Client: My target is a bacterial BRCT domain-containing protein, possibly just one domain of it, and my starting design is a 93-residue minibinder. How does it sit?

Target: MRKAYLLVHSETLGSRDQVKAVLNRLPEVLTWRYDLPHSFYILSEADAGTLARRIREESGNKGRFIVTEIASNKYGWLTPESWYLINQKRTKPKS

Starting design: QLDEAAYAQPSPEDQKIQFKIFDIMYDDDASDDALVAAIRKAVNNPKASKSTLFKLSEFLGWVARRLEEEGASPKLIRAVRRLRREAARRASQ

Modelled complex:
């Protein structure tokens, strides 16, 4: 039941490092990957609404962003690790 | 050079190959020899199309670069680069 999400955010949600810290504190976030600027790929079993509310709460209840599930109807040019996360819903284990 | 050909979303068939290699790369119990063997099996598959072999060669360029960044043994990196060249050679014949 893992879902791959795209998070796109403004600076008002936080800097890249601030958003990384938020995602690391959320048990709803199984893992994440930073590839493109101002965005993250997120693996979660939660629905988008739950994930978004938790992100906003942990970010100080402010900031603009969207969390959307990545549909099968997609294409792009991304790193191979990003495709692995998005399509296989896996990432390298923590060291 | 940057291997941007490896960045395109892989086809379902190419994903099977690439993600199996990632599964082995990320398996703490897998040896370097197991990784090389899995790559060799894919490169030497007699049924692989030229398109599959080309995509595999681009992907292996990325893999070798990734292994180098992570400090893998030079022996492993050389083996992967040799197999990349073999895939490229087969793709072009």
């Amino acid at each position: 039941m893992r879902k791959a999400y795209l998070l796109v955010h403004s600076e008002t949600l936080g800097s890249r490092d601030q958003v990384k810290a938020v995602l690391n504190r959320l048990p709803e976030v199984l893992t994440w990957r930073y590839d493109l600027p101002h965005s993250f790929y997120i693996l979660s079993e939660a629905d988008a609404g739950t994930l978004a509310r938790r992100i906003r709460e942990e970010s100080g209840n402010k900031g603009r962003f969207i969390v959307t599930e990545i549909a099968s109807n997609k294409y792009g040019w991304l790193t191979p690790e990003s495709w692995y996360l998005i399509n296989q819903k896996r990432t390298k284990p923590k060291s | 050079q940057l291997d941007e050909a490896a960045y395109a979303q892989p086809s379902p068939e190419d994903q099977k190959i690439q993600f199996k290699i990632f599964d082995i790369m990320y398996d703490d119990d897998a040896s370097d020899d197991a990784l090389v063997a899995a790559i060799r099996k894919a490169v030497n598959n007699p049924k692989a199309s030229k398109s599959t072999l080309f995509k595999l060669s681009e992907f292996l360029g990325w893999v070798a670069r990734r292994l180098e960044e992570e400090g893998a043994s030079p022996k492993l990196i050389r083996a992967v680069r040799r197999l990349r060249r073999e895939a490229a050679r087969r793709a072009s014949q």

Consultant: Every structure and binding effect here is predicted, with no binder made or tested. The binder's N-terminal loop runs along target residues Lys74 to Pro80, pairing backbone with Gly76 and Leu78. From its first helix, Phe19, Phe22, Asp23 and Tyr26 cover the target's short helix around Trp83 and Tyr84 and the loop beyond. From its third, Phe59 and Trp62 rest on target Pro80, while Arg66 and Glu70 form salt bridges with target Glu81 and Lys92, respectively.

Client: The first trial is F19Y, where the phenylalanine lies against target Trp83, Tyr84, Asn87 and Gln88. Is binding gained or reduced?

Consultant: Gained, by prediction, so this becomes the running best. Tyr19 keeps most of the packing and adds hydrogen bonds to target Asn87 and the backbone of Trp83. The hydroxyl probably satisfies polar groups that a bare ring cannot.

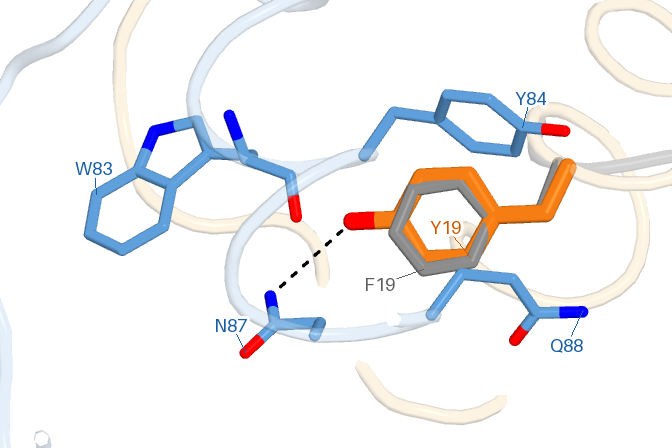
F19Y beside target Trp83, Tyr84, Asn87 and Gln88, with the old side chain gray, the new one orange and target residues blue. Each close-up shows one of several predicted models, with close polar atoms joined by dashes; some don't hold up in repeat predictions, and the text doesn't count them.

Client: The binder's Asp3 has no steady contact, and its Gln15 leans on target Asn87. How would D3G+Q15E change engagement?

Consultant: It weakens predicted engagement. Glu15 hydrogen-bonds to Asn87, but the binder's loop loses hydrogen bonds to target Lys74 and Trp77. Either the new charge or a floppier glycine could be responsible.

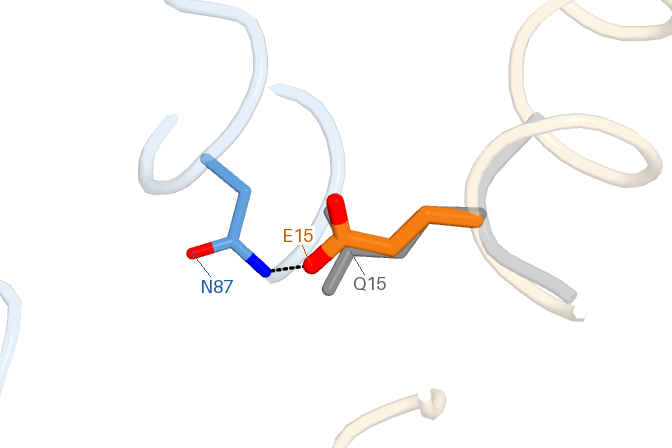
Q15E beside target Asn87.

Client: Binder Tyr7 spans target Trp77 to Pro80, and its backbone bonds to Leu78 and Trp83. Is Y7L deleterious?

Consultant: No, it is predicted to be neutral, and Tyr7 stays. Leucine gives up target Thr79 and Pro80 but keeps both backbone bonds, which may matter more than the ring.

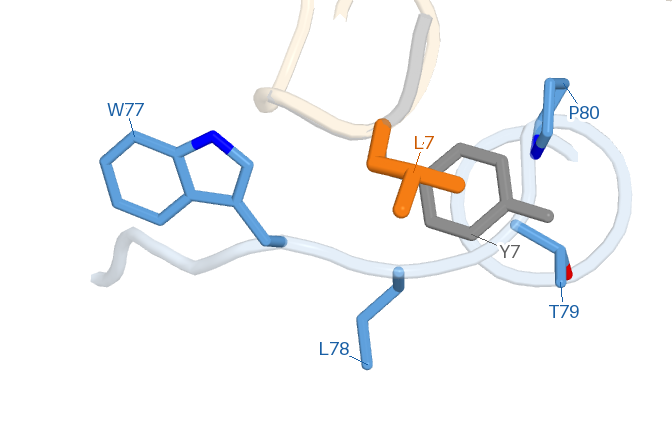
Y7L with target Trp77, Leu78, Thr79 and Pro80.

Client: Binder Ala8 touches target Trp77, Gln9 bonds to Lys74, Gly76 and Asn87, Pro10 touches Trp83, and Phe22 covers Pro80, Glu81 and Tyr84. Does A8Q+Q9M+P10I+F22L bring stronger binding than the running best?

Consultant: No, modelled binding weakens. Gln8 gains a hydrogen bond to target Tyr75, but Met9 loses the one to Asn87, Ile10 finds no steady partner, and Leu22 reaches only Tyr84. These losses plausibly add up, though none is isolated.

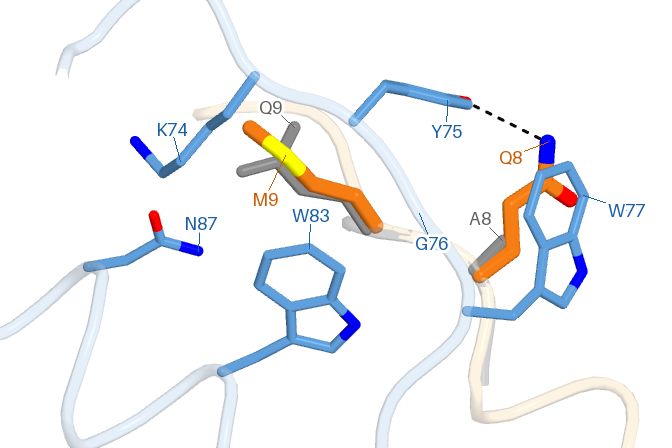
Q9M and A8Q with target Lys74, Tyr75, Gly76, Trp77, Trp83 and Asn87.

Client: Binder Gln15 rests on target Asn87. What happens to affinity with Q15N?

Consultant: Predicted affinity falls sharply. Asn15 only grazes target Asn87 and Gln88, and binder Tyr19 loses its bond to Asn87. One carbon shorter, the amide seems unable to support this cluster.

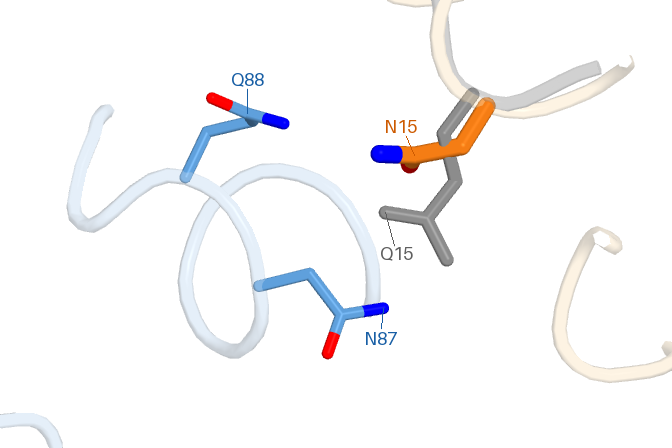
Q15N near target Asn87 and Gln88.

Client: Binder Asp23 hydrogen-bonds to target Tyr84 and forms a salt bridge with Arg90. Is D23Y beneficial, detrimental or neutral?

Consultant: Detrimental, as computed. Tyr23 hardly reaches either partner. A bulky neutral ring is probably a poor substitute for a carboxylate between a hydroxyl and a positive charge.

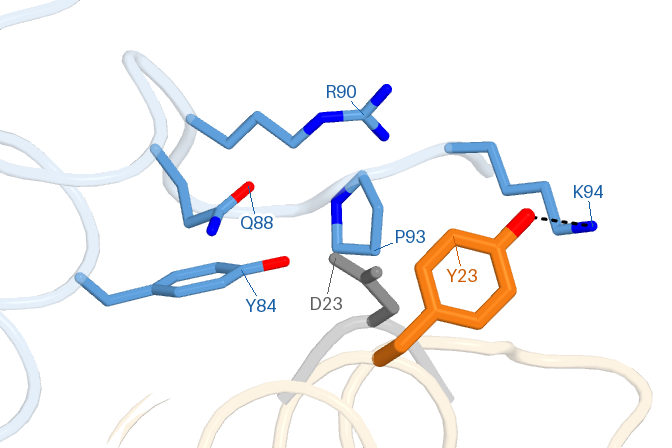
D23Y with target Tyr84, Gln88, Arg90, Pro93 and Lys94.

Client: Binder Arg66 pairs with target Glu81 and also lies near the like charge of target Arg33. Is binding gained or reduced with R66D?

Consultant: Neither; predicted binding is about unchanged, and Arg66 stays. Asp66 trades the salt bridge for a like charge near Glu81. The bridge may be worth little, or relief from Arg33 may offset its loss.

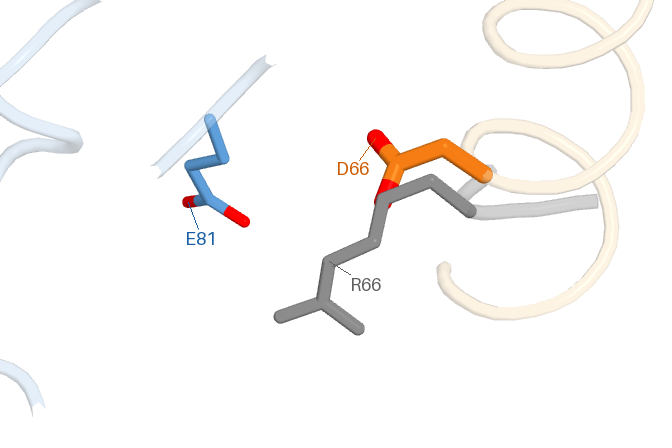
R66D beside target Glu81.

Client: Binder Gln15 touches target Asn87, and Trp62 lies over target Pro80 and Glu81. How would Q15L+W62M change engagement?

Consultant: It greatly weakens predicted engagement. No reliable bound arrangement emerges, so there are no new contacts to read. Losing the amide, the broad ring or both could explain it.

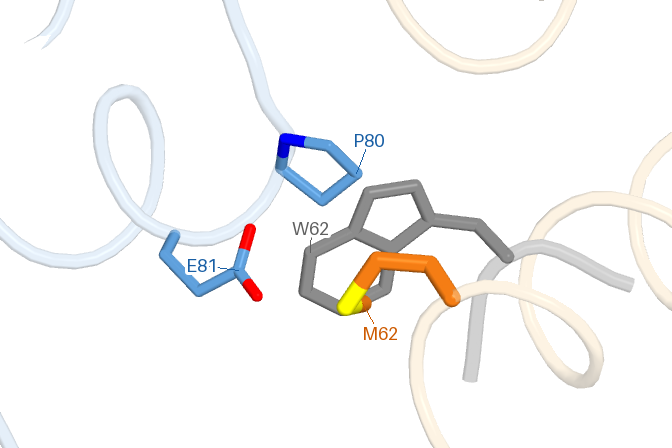
W62M with target Pro80 and Glu81.

Client: Is Q15F deleterious, replacing that same glutamine against target Asn87?

Consultant: Yes, strongly so in the prediction. Phe15 still touches Asn87, but binder Tyr7 slips off target Trp77 and Thr79. Contact alone seems insufficient, and glutamine's combination of length and polarity may be what fits.

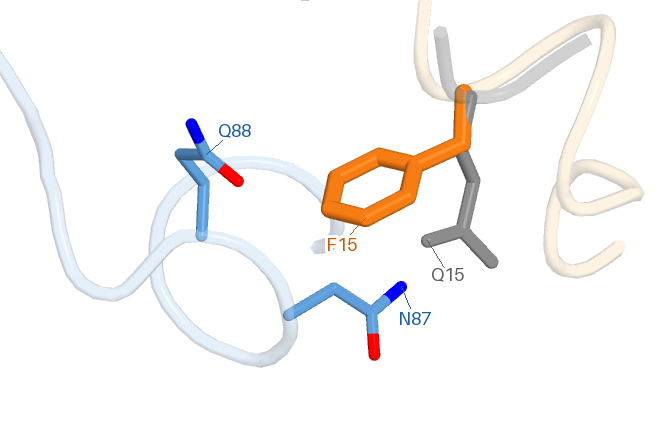
Q15F near target Asn87 and Gln88.

Client: Binder Tyr7 lies along target Trp77 to Pro80, and Asp23 holds target Tyr84 and Arg90. Does Y7L+D23N bind more strongly than the running best?

Consultant: No, binding is expected to weaken. Leu7 keeps its backbone bonds and Asn23 still bonds to Tyr84, but the salt bridge is gone. Since Y7L alone looks neutral, suspicion falls on the lost charge.

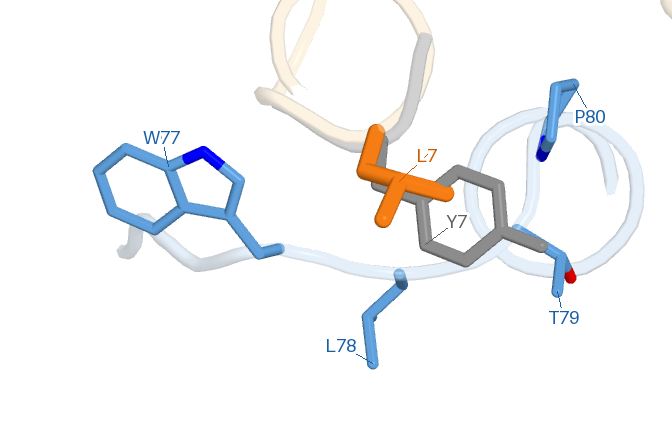
Y7L with target Trp77, Leu78, Thr79 and Pro80.

Client: Binder Glu4 has a backbone hydrogen bond with target Trp77, while Pro10, Gln15 and Phe59 touch target Trp83, Asn87 and Pro80, respectively. What happens to affinity with E4K+P10K+Q15S+F59N?

Consultant: Predicted affinity falls steeply, and the binder has no dependable placement. Removing two hydrophobic contacts along with Gln15 may be too much, but the swaps cannot be judged separately.

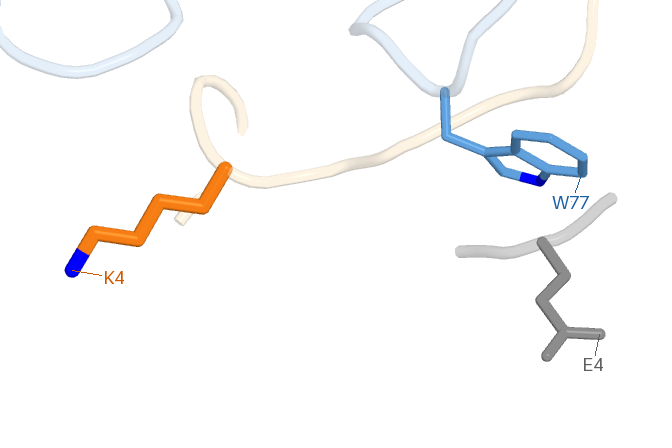
E4K near target Trp77, with the variant laid onto the earlier design's pose.

Client: Take E4P+Y19G+Y26F+R66F. Binder Glu4 meets target Trp77, Tyr19 bonds to Trp83 and Asn87, Tyr26 bonds to Glu81 and covers Tyr84 and Thr91 to Pro93, and Arg66 pairs with Glu81. Beneficial, detrimental or neutral?

Consultant: Detrimental, by prediction, and the binder shifts position. Pro4 and Gly19 make only glancing contact, Phe26 moves onto target Arg90, and Phe66 meets target Lys92. Binder Phe22 also leaves target Pro80 and Glu81. Deleting the ring at 19 is a plausible cause, though unproven.

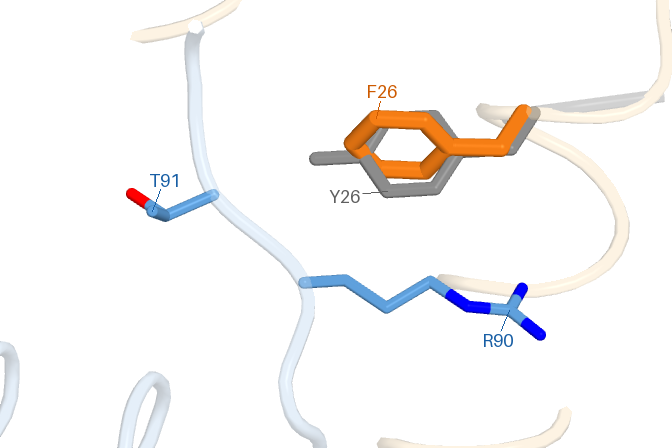
Y26F with target Arg90 and Thr91, the old binder laid onto the new pose.

Client: Binder Tyr19 bonds to target Trp83 and Asn87 and sits against Tyr84 and Gln88. Is binding gained or reduced with Y19H?

Consultant: Greatly reduced, as modelled. His19 touches target Gln88 and bonds to Arg90, abandoning the other three. The smaller, more polar ring apparently cannot fill the site as phenylalanine or tyrosine does.

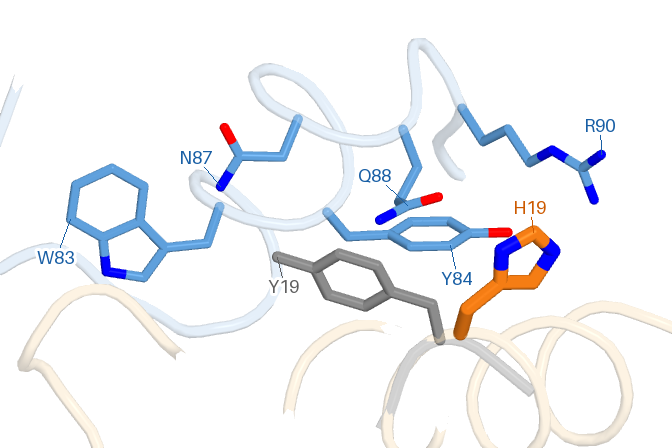
Y19H with target Trp83, Tyr84, Asn87, Gln88 and Arg90.

Client: How would D23N alone change engagement, given the aspartate's links to target Tyr84 and Arg90?

Consultant: It weakens predicted engagement. Asn23 hydrogen-bonds to both and has almost the same shape, but forms no salt bridge. As with tyrosine, the missing negative charge is the likely cost.

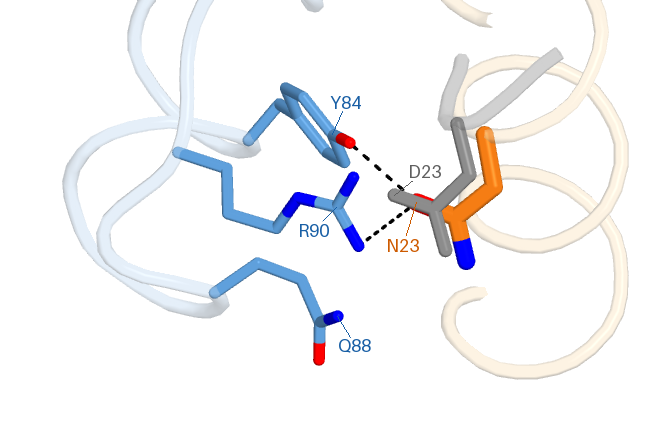
D23N with target Tyr84, Gln88 and Arg90.

Client: Binder Ala8 touches target Trp77, while Gln9 lies on Tyr75 and Trp83 and bonds to Lys74, Gly76 and Asn87. Is A8P+Q9E deleterious?

Consultant: No, it is predicted to be advantageous, and both swaps enter the running best. Pro8 nestles against target Tyr75 and Trp77, with a backbone bond to Trp83. Glu9 forms a salt bridge with Lys74 and keeps the Asn87 bond. A stiffer loop and better charge pairing could each contribute.

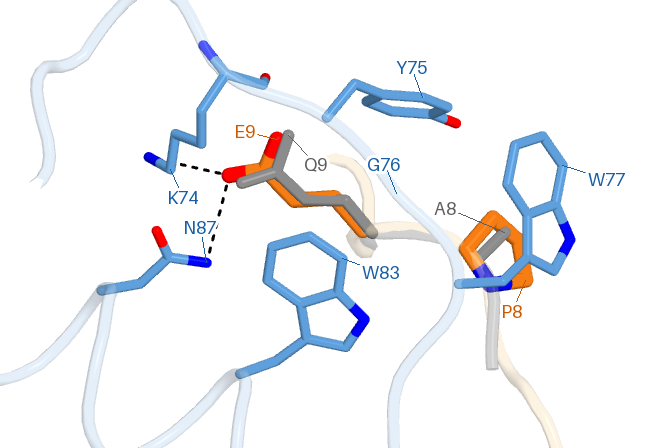
Q9E and A8P with target Lys74, Tyr75, Gly76, Trp77, Trp83 and Asn87.

Client: Binder Tyr7 now touches target Pro80 and retains its backbone bonds, while the binder's own Ser92 has no steady contact. Does Y7F+S92A bring stronger binding?

Consultant: No, predicted binding roughly matches the running best, which stands. Phe7 reproduces the contacts and Ala92 adds none, so the hydroxyl at 7 appears dispensable.

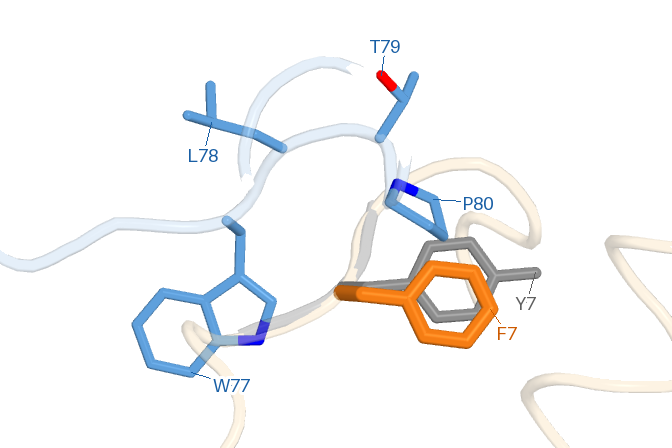
Y7F with target Trp77, Leu78, Thr79 and Pro80.

Client: Binder Gln1 and Glu13 have no steady contacts, Tyr7 sits on target Pro80, and Glu9 holds target Lys74 and Asn87. What happens to affinity with Q1G+Y7F+E9D+E13A?

Consultant: Predicted affinity rises, and all four swaps are carried forward. Gly1 and Ala13 make no steady contact, and Phe7 behaves as before. Asp9 keeps both links, packs against Lys74 and restores backbone pairing with target Gly76. The shorter acid may seat the loop better, but it cannot be credited alone.

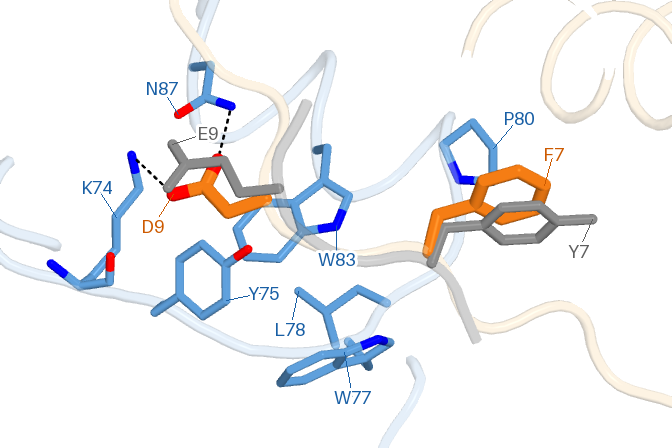
E9D and Y7F with target Lys74, Tyr75, Trp77, Leu78, Pro80, Trp83 and Asn87.

Client: Binder Pro8 lies against target Tyr75 and Trp77, its backbone bonded to Trp83. Is P8L beneficial, detrimental or neutral?

Consultant: Detrimental, as computed. Leu8 makes the same contacts, so they don't explain the drop. Proline's ring may help by holding the loop in its bound shape.

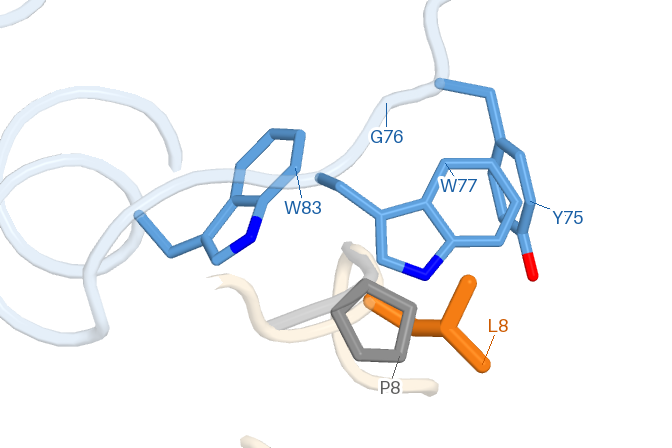
P8L with target Tyr75, Gly76, Trp77 and Trp83.

Client: Binder Arg66 still forms its salt bridge with target Glu81. Is binding gained or reduced with R66S?

Consultant: Neither; it is predicted to stay about level, so Arg66 remains. Ser66 has no steady contact, while binder Tyr26 regains a hydrogen bond to Glu81. Together with the aspartate result, this suggests the bridge is expendable.

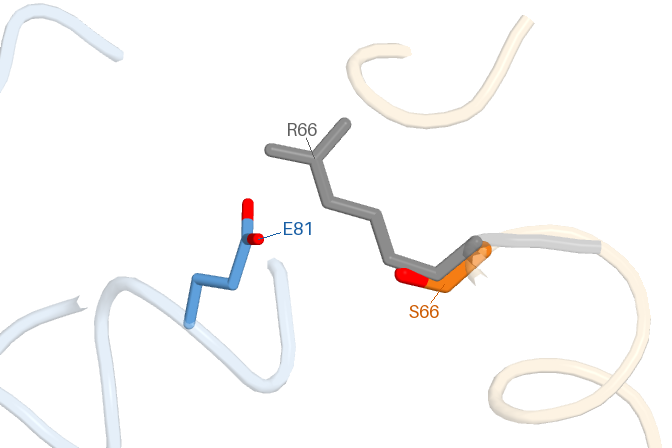
R66S near target Glu81.

Client: Which design is best overall?

Consultant: The one combining Q1G+Y7F+A8P+Q9D+E13A+F19Y. It is predicted to bind far better than the start, with a confidently modelled interface.

Its sequence: GLDEAAFPDPSPADQKIQYKIFDIMYDDDASDDALVAAIRKAVNNPKASKSTLFKLSEFLGWVARRLEEEGASPKLIRAVRRLRREAARRASQ

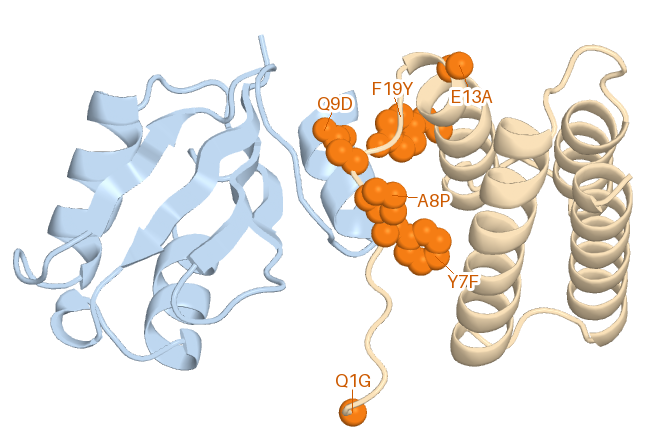
The whole final complex, with the target pale blue, the binder pale orange and side chains that differ from the start as orange spheres.

Client: What does this target want from a binder?

Consultant: The predictions favor a loop that pairs backbone with target Gly76 and Leu78. It does well with proline at binder position 8, against target Tyr75 and Trp77, and an acid at 9 beside target Lys74, although that acid appears only alongside other swaps. Position 7 accepts tyrosine, phenylalanine or leucine.

On the first helix, they favor glutamine at 15 against target Asn87, tyrosine at 19 to combine packing with hydrogen bonds, and aspartate at 23 for target Tyr84 and Arg90. Binder Pro10, Phe22, Tyr26, Phe59 and Trp62 supply packing from target Pro80 to Pro93. They look worth keeping, though each changes only in combinations. Position 66 appears tolerant despite its salt bridge.

The predictions argue against shortening Gln15 or making it hydrophobic, putting histidine at 19, removing the charge at 23, or trading Pro8 for leucine.